# Edits to a minibinder against a 2-oxoacid dehydrogenase acyltransferase domain

The target is a protein from Actinomycetota that contains a 2-oxoacid dehydrogenase acyltransferase catalytic domain; the sequence used here may be only one domain of it. Its site consists largely of loops, together with a helix near the amino terminus and short helical stretches further along the chain.

Target sequence: MSLSPMRRAVAATMTASAAIPQFTLEARADASAARQHAGDISVEDVVIAAAAQALTRHRRLNASFGDSIEEHPEINIGVAIAVDDGIVAPAVRDADQLTIAGIRKERRRLVDTARAGTLRPAELYSATFTISNLGAHRIRRFHALVIPPQAAILAVGALDRRNRLWLSLSVDHRVTDGVPAARFLTDVVDTIEGGLG

The binder is an 88-residue minibinder that meets this site through three helices and its loops.

Starting sequence: MMSPRSMARLISENIDNPEFVENFVAFVGVHVGKGKVFDGGALVSTPEDKRIALKYYEGLKEFVEKLPPSPGKDKILKKLDEVIKELR

Predicted complex (target, then binder):
Amino acid sequence: MSLSPMRRAVAATMTASAAIPQFTLEARADASAARQHAGDISVEDVVIAAAAQALTRHRRLNASFGDSIEEHPEINIGVAIAVDDGIVAPAVRDADQLTIAGIRKERRRLVDTARAGTLRPAELYSATFTISNLGAHRIRRFHALVIPPQAAILAVGALDRRNRLWLSLSVDHRVTDGVPAARFLTDVVDTIEGGLG
Amino acid sequence: MMSPRSMARLISENIDNPEFVENFVAFVGVHVGKGKVFDGGALVSTPEDKRIALKYYEGLKEFVEKLPPSPGKDKILKKLDEVIKELR
């Protein structure tokens, strides 16, 4: 019964998540236009950018449940990163204020920092929404659990041969409902399909 | 930065679950100074790191103190006091 500290942290978070009444919406996005970006811009960077922009228009998805619903003024996108015996989700802070190249830079820095064991409080404590991407592991689609106290998480599947990917949005039903969440997810899809243009 | 109030609400919803409390107490912590941190905690090495972490944990303690008495509350407050003292 000797769990690592990282495994204990994950267990505590997921135990709390299991008590949240969650629902999941799924949509497929055609990422063909988004893949035309120059440089090392990845599809994950496009999804982060699209989600951050959509959160500016759909504030209730950037919120936490409590005595009242707390909509967060900042948009900090947690990026799920596999580490030894667990997962951390440090944030790309103010993601709505960054260019897609800035998002790529921050995402890559967070990966390096997580692997080096040097993540700081500002990175770890600040996420208001999370993206989890299993595309590199050929998972076509999956449902992620909300990371409390956040209200939503977006799961990103692998690109298929036609440059399409599944997005699965899990949402705290105490914070919002199917139609507002669907409008958010549709906005993300439209933004991706428009190439962030 | 997520507000301590939102985290305190999460704690209050789970305070009577001993497994949650045990895992929370085992996880919550900071690593002051230098070194590498691979347990999911934060490296606190600069004055700015300290300020951010201290503001967060002091705010969290303030909200947790207002919860009804319970063994879970006592354990969490004890751990928060330890973390705050380390950040001093």

All structures and binding changes described here are computed rather than measured, and each outcome reflects how a structure prediction model rates that mutant's interface. Every mutant is made from, and compared with, the incumbent, meaning the best design so far.

## Isoleucine in place of Lys36

With isoleucine in place of Lys36, the design is predicted to bind far worse. The lysine lies in a binder loop and only grazes the target's Ala116 and Gly117, yet the model cannot place the mutant on the target with confidence. Such light contacts do not explain so large a loss. The starting design remains the incumbent.

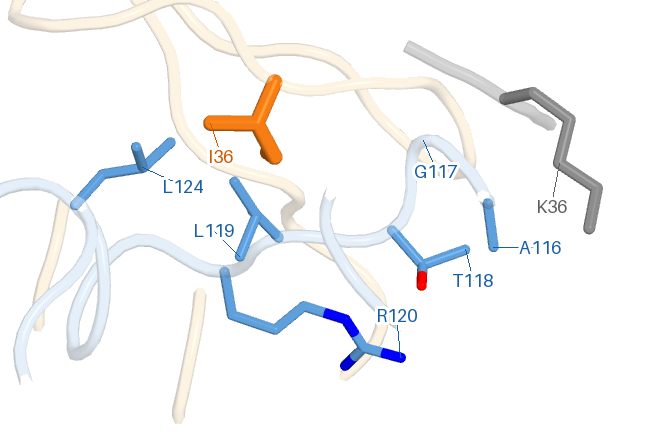
Isoleucine (orange) in place of Lys36 (gray), overlaid on the earlier pose, with target residues Ala116 to Arg120 and Leu124 in blue. In every panel, a dashed line is a polar contact in that particular model; a bond that most other predictions lack is treated as absent in the text.

## Histidine in place of Asp49

Histidine in place of Asp49 is computed to be highly unfavorable. From the binder's third helix, the aspartate rests against the target's Arg120 and Pro121 and forms a salt bridge with the arginine. The mutant has no dependable bound structure, plausibly because histidine offers no negative charge to pair with that arginine. Asp49 is retained.

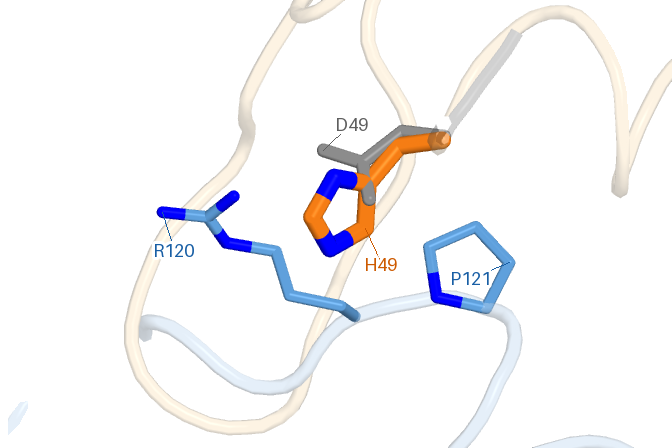
Histidine in place of Asp49, overlaid on the earlier pose beside target Arg120 and Pro121.

## Tyrosine in place of Arg9

The mutant with tyrosine in place of Arg9 is a better predicted binder. In the binder's first helix, the arginine touches the target's Gly66 and pairs with its Asp67. Tyrosine gives up that salt bridge but lies along more of the target loop, covering Phe65, Gly66 and Asp67. Elsewhere, binder Ile52 gains contact with target Ala122.

Glycine leaves a loop's backbone exposed, and a flat ring may suit that surface better than a flexible, charged chain does. This mutant becomes the incumbent.

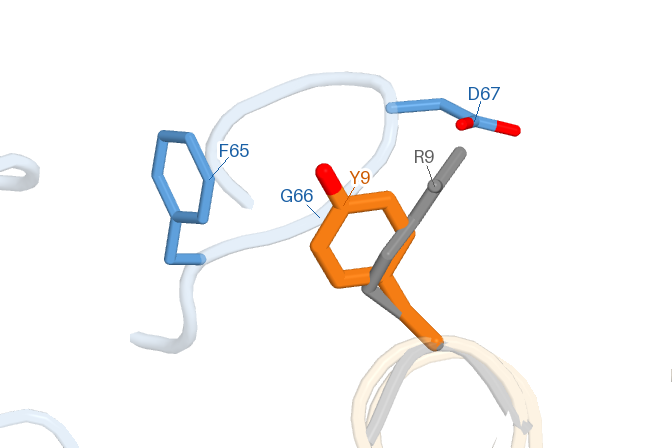
Tyrosine in place of Arg9, with target Phe65, Gly66 and Asp67.

## Isoleucine in place of Tyr9

Isoleucine in place of Tyr9 is expected to give a much weaker binder. Where the tyrosine spans target Phe65 to Asp67, isoleucine reaches only Gly66. The binder also loses the hydrogen bond from its Asn23 to target Arg8 and the contact of its Ala42 with target Arg120, although its Met2 now meets target Gln150. Hydrophobicity alone seems insufficient here without the ring's reach, and Tyr9 stays.

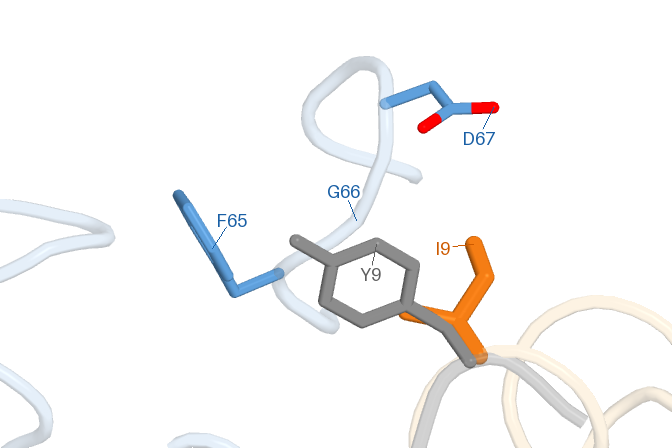
Isoleucine in place of Tyr9, beside target Phe65, Gly66 and Asp67.

## Lysine in place of Ser6

By the model, the design is less likely to bind with lysine in place of Ser6. This first-helix serine hydrogen-bonds to target Glu70 and touches target Pro149. Lysine keeps the proline contact and trades the Glu70 bond for contact with target Ser64, Phe65 and Gly66, a salt bridge to Asp67 and hydrogen bonds to Ser68. Binder Met2 and Arg5 also gain contacts, with target Tyr125 and Asp67.

However, binder Met7, Phe20 and Ala42 part from target Pro149, Ala16 and Arg120, respectively. Accommodating the long side chain may shift the binder at a cost that outweighs the local gains. The incumbent is unchanged.

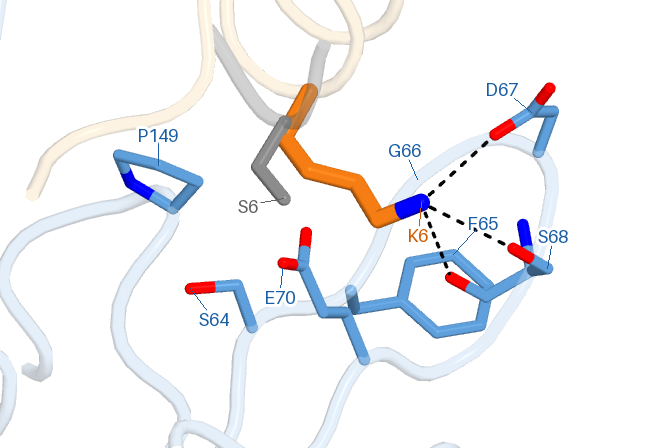
Lysine in place of Ser6, with target Ser64 to Ser68, Glu70 and Pro149.

## Tyrosine in place of Arg5 and methionine in place of Asn14

Tyrosine in place of Arg5, together with methionine in place of Asn14, makes a poorer predicted binder. Both positions are in the binder's first helix. The arginine brushes target Glu70, whereas the tyrosine finds no consistent partner. Methionine preserves the asparagine's contact with target Ala16 and extends it to Thr15. Removing a positive charge near the glutamate could be the cost, but the two effects cannot be separated, and neither edit is kept.

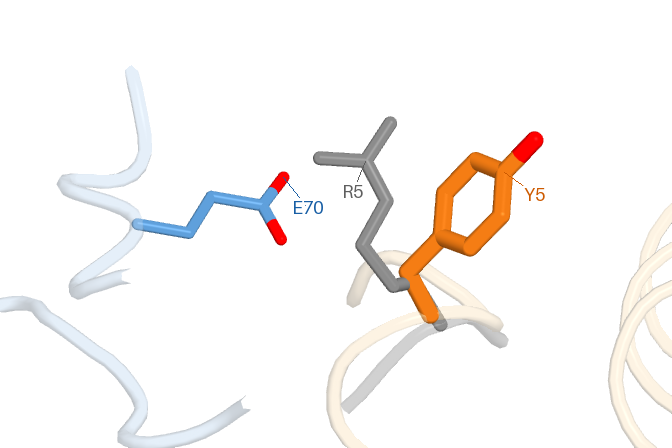
Tyrosine in place of Arg5, with target Glu70.

## Proline in place of Leu43

The mutant carrying proline in place of Leu43 is predicted to bind much worse. This binder loop leucine lies against target Thr118 and Arg120, and its backbone hydrogen-bonds to that of target Leu119. With proline, the model finds no convincing complex. Proline lacks an amide hydrogen and restricts backbone shape, either of which could upset the pairing. The incumbent keeps its leucine.

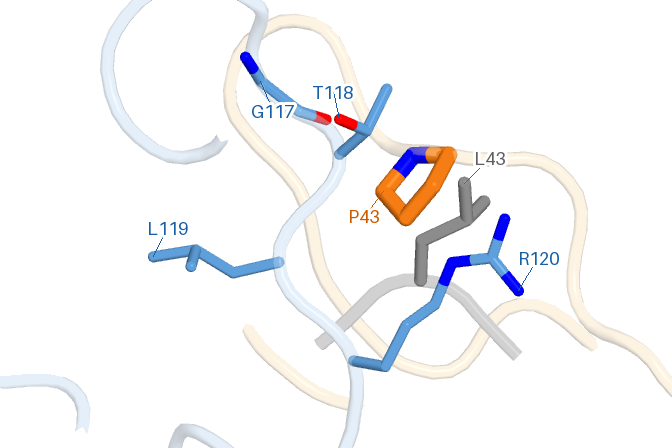
Proline in place of Leu43, overlaid on the earlier pose beside target Gly117 to Arg120.

## Valine in place of Met7 and tyrosine in place of Gly35

Combining valine in place of Met7 with tyrosine in place of Gly35 is computed to be very unfavorable. The first-helix methionine touches target Pro149, and the loop glycine skims target Gly117 and Thr118. Neither replacement holds a lasting contact.

Binder Val37 also loses its backbone hydrogen bond to target Gly117, while binder Phe38 and Phe20 leave target Ala116 and Ala16. Valine may be too short, or tyrosine may distort a loop that relies on glycine's flexibility. Neither is tested alone, and both are discarded.

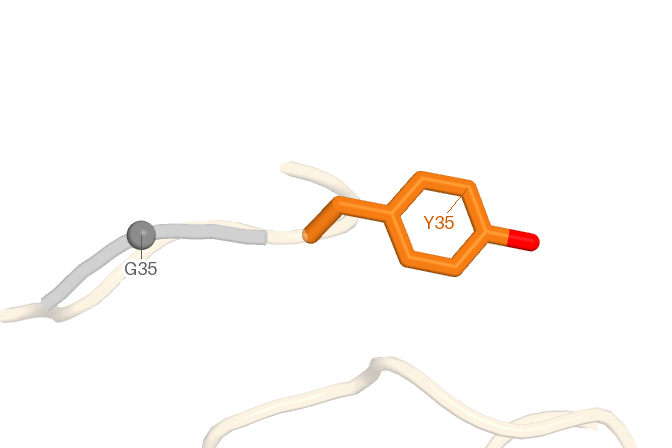
Tyrosine in place of Gly35, with the old binder overlaid on the new pose and no target residue near enough to draw.

## Glutamate in place of Leu43

With glutamate in place of Leu43, the design is a far poorer predicted binder. The backbone bond to target Leu119 and the contact with target Thr118 survive, but contact with target Arg120 is lost despite the complementary charge. Binder Val37 no longer bonds to target Gly117, and binder Phe38 and Ile52 separate from target Ala116 and Ala122.

Taken with the proline mutant, this suggests that the position needs a nonpolar side chain as well as a backbone free to pair. The edit is not carried forward.

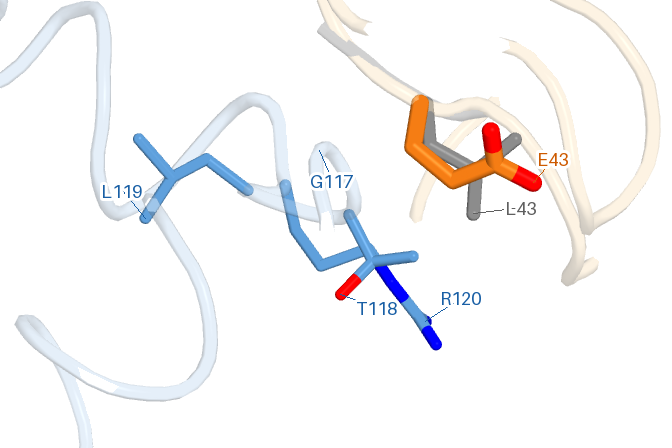
Glutamate in place of Leu43, with target Gly117, Thr118, Leu119 and Arg120.

## Alanine in place of Ser6 and of Leu10

A mutant with alanine in place of both Ser6 and Leu10 is expected to be a stronger binder. In the binder's first helix, Ala6 still touches target Pro149 but gives up the hydrogen bond to target Glu70. The leucine had rested on target Ala16 and Pro148, whereas Ala10 only just reaches the proline. Binder Phe20 moves from target Ala16 to Thr15.

These thinner contacts do not account for the gain. Alanine's preference for helices may contribute, though neither edit can be credited alone. Both pass into the new incumbent, alongside Tyr9.

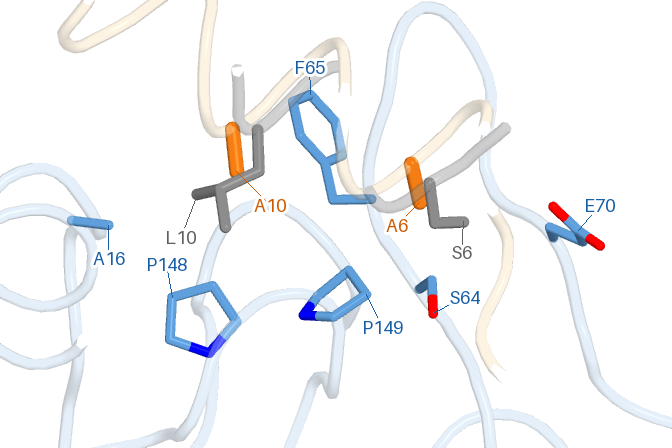
Alanine in place of Ser6 and of Leu10, with target residues including Ala16, Glu70, Pro148 and Pro149.

## Tyrosine in place of Phe20 and tryptophan in place of Asp49

Tyrosine in place of Phe20 and tryptophan in place of Asp49 together leave the design far less likely to bind, by the model. The phenylalanine, in the binder's second helix, meets target Ala12 and Thr15, while the aspartate pairs with target Arg120 and touches Pro121. The mutant's placement is too uncertain to assign contacts. Loss of the salt bridge would fit the histidine result, although the added hydroxyl at binder position 20 may also matter. The incumbent stands.

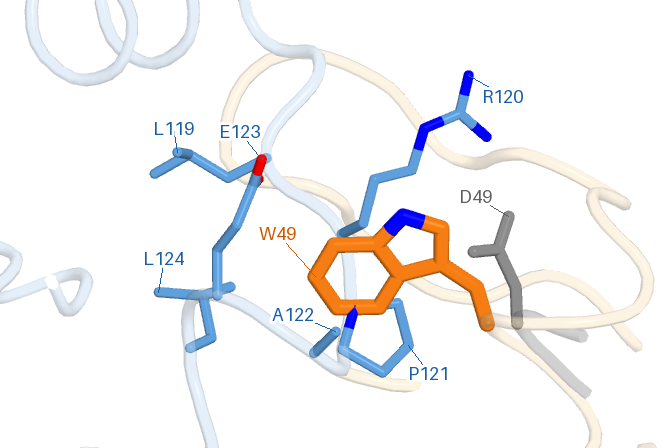
Tryptophan in place of Asp49, overlaid on the earlier pose beside target Leu119 to Leu124.

## Isoleucine in place of Tyr9, alongside Ala6 and Ala10

In this background, the mutant with isoleucine in place of Tyr9 is predicted to bind worse. The tyrosine covers target Phe65 and Gly66, and isoleucine again touches only the glycine. The penalty is smaller than before, but its recurrence supports the inference that reaching Phe65 is useful. Tyr9 is retained.

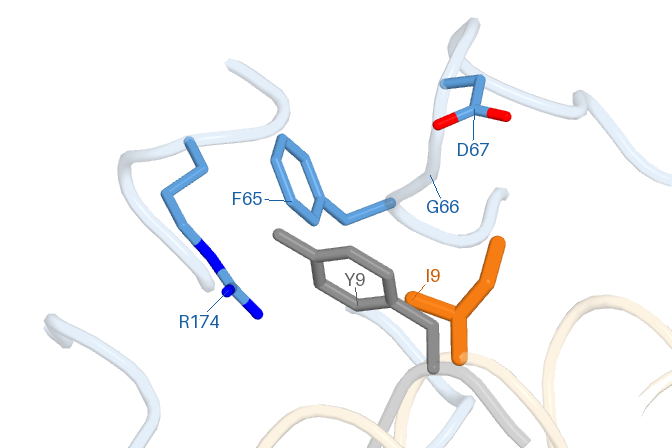
Isoleucine in place of Tyr9, with target Phe65, Gly66, Asp67 and Arg174.

## Phenylalanine in place of Ala10

Phenylalanine in place of Ala10 is computed to be favorable. Where alanine scarcely reaches target Pro148, the ring settles against both that proline and target Ala16. Binder Asn14 loses its own contact with Ala16, and binder Phe20 leaves target Ala12 and Thr15. Filling the nonpolar space between a target helix and loop appears to be worth more than those losses. This mutant takes over as the incumbent.

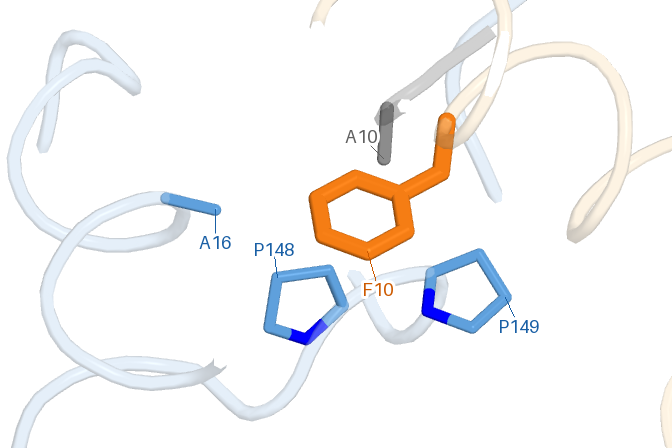
Phenylalanine in place of Ala10, with target Ala16, Pro148 and Pro149.

## Leucine in place of Val37 and glutamine in place of Asp49

With leucine in place of Val37 and glutamine in place of Asp49, the design is expected to be a far weaker binder. In the incumbent, the loop valine bonds through its backbone to target Gly117, and the aspartate engages target Arg120 and Pro121. No reliable arrangement emerges for the mutant. Glutamine is polar but uncharged, so the missing salt bridge is a likely cause, though an effect of the leucine cannot be excluded. Both edits are dropped.

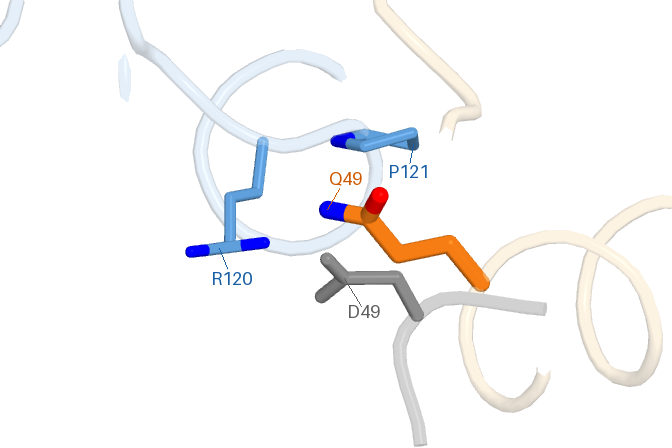
Glutamine in place of Asp49, with target Arg120 and Pro121.

## Threonine in place of Asp49

Threonine in place of Asp49 yields a much poorer predicted binder. The aspartate's hold on target Arg120 and Pro121 gives way to a complex the model cannot settle. Threonine is polar and close to aspartate in size, which points to lost charge more than to crowding. The incumbent keeps Asp49.

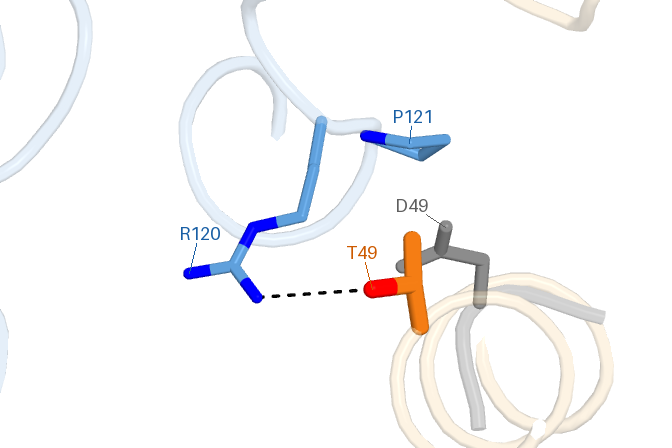
Threonine in place of Asp49, beside target Arg120 and Pro121.

## Leucine in place of Asp49

Leucine in place of Asp49 is computed to be strongly unfavorable. Leucine branches as aspartate does and could in principle lie against target Pro121, but it cannot form the salt bridge with target Arg120. The bound position is again uncertain, suggesting that shape does not substitute for charge. The edit is set aside.

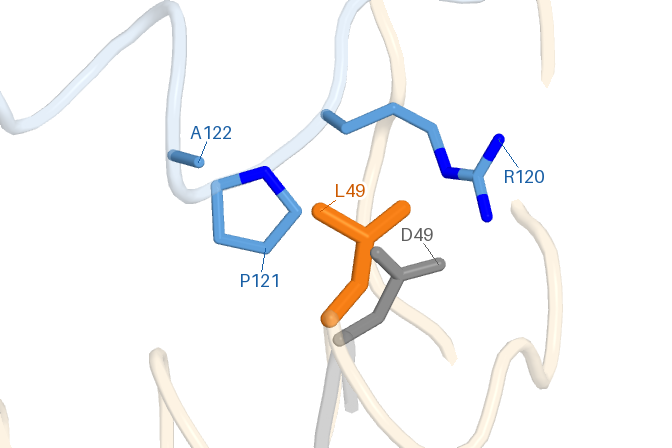
Leucine in place of Asp49, overlaid on the earlier pose beside target Arg120, Pro121 and Ala122.

## Arginine in place of Tyr9

The mutant with arginine in place of Tyr9, which restores the starting residue, is predicted to bind far worse. Arginine recovers the salt bridge to target Asp67 and still touches Gly66, but it gives up the tyrosine's contact with target Phe65. As with isoleucine, narrower coverage of this loop seems the likeliest explanation. Tyr9 remains.

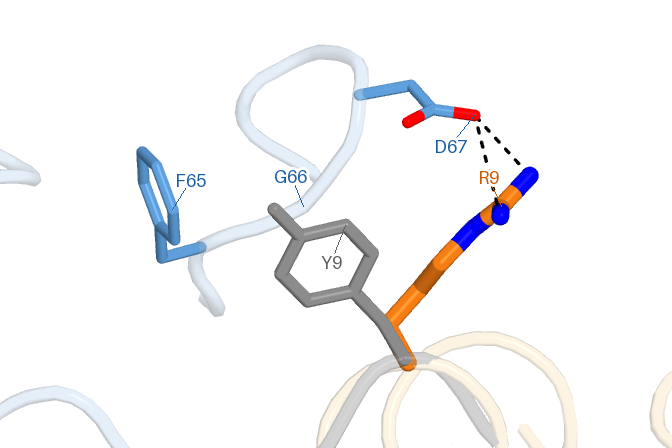
Arginine in place of Tyr9, with target Phe65, Gly66 and Asp67.

## The design with Ala6, Tyr9 and Phe10

The best design overall carries alanine in place of Ser6, tyrosine in place of Arg9 and phenylalanine in place of Leu10, all in the first helix. It is predicted to bind far better than the starting design, and its interface is modelled with confidence.

Final sequence: MMSPRAMAYFISENIDNPEFVENFVAFVGVHVGKGKVFDGGALVSTPEDKRIALKYYEGLKEFVEKLPPSPGKDKILKKLDEVIKELR

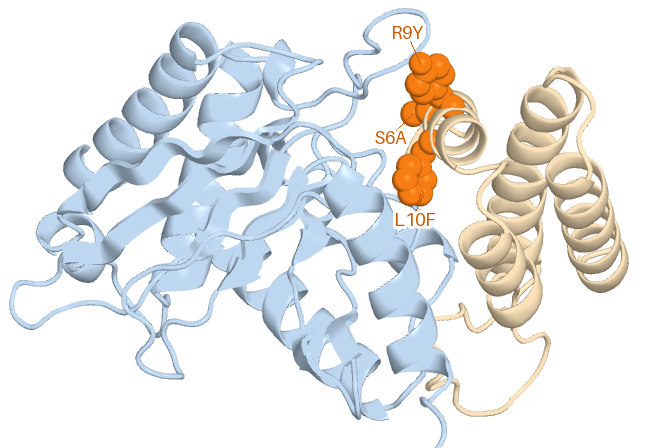
The whole final complex, with the target pale blue, the binder pale orange and the changed side chains Ala6, Tyr9 and Phe10 as orange spheres.

## What the predictions favor against this target

The predictions most consistently favor aspartate at binder position 49, opposite target Arg120. Histidine, threonine and leucine each carry a large penalty there, as do the paired edits containing tryptophan or glutamine. In the preceding binder loop, they favor Leu43 over proline or glutamate and Lys36 over isoleucine, with the backbones of Val37 and Leu43 paired to target Gly117 and Leu119. Binder Met1, Met2, Tyr56 and Tyr57 also engage target Tyr125, and binder Glu13 pairs with target Arg174, but no edit tests their importance.

On the binder's first helix, the predictions favor aromatic side chains: tyrosine at position 9 across target Phe65 to Asp67, and phenylalanine at position 10 against target Ala16 and Pro148, although the latter is compared directly only with alanine. A small residue appears to suit binder position 6, beside target Pro149. They argue against lysine at position 6, against arginine or isoleucine at position 9, and more generally against gaining a salt bridge to target Asp67 at the expense of nonpolar contact.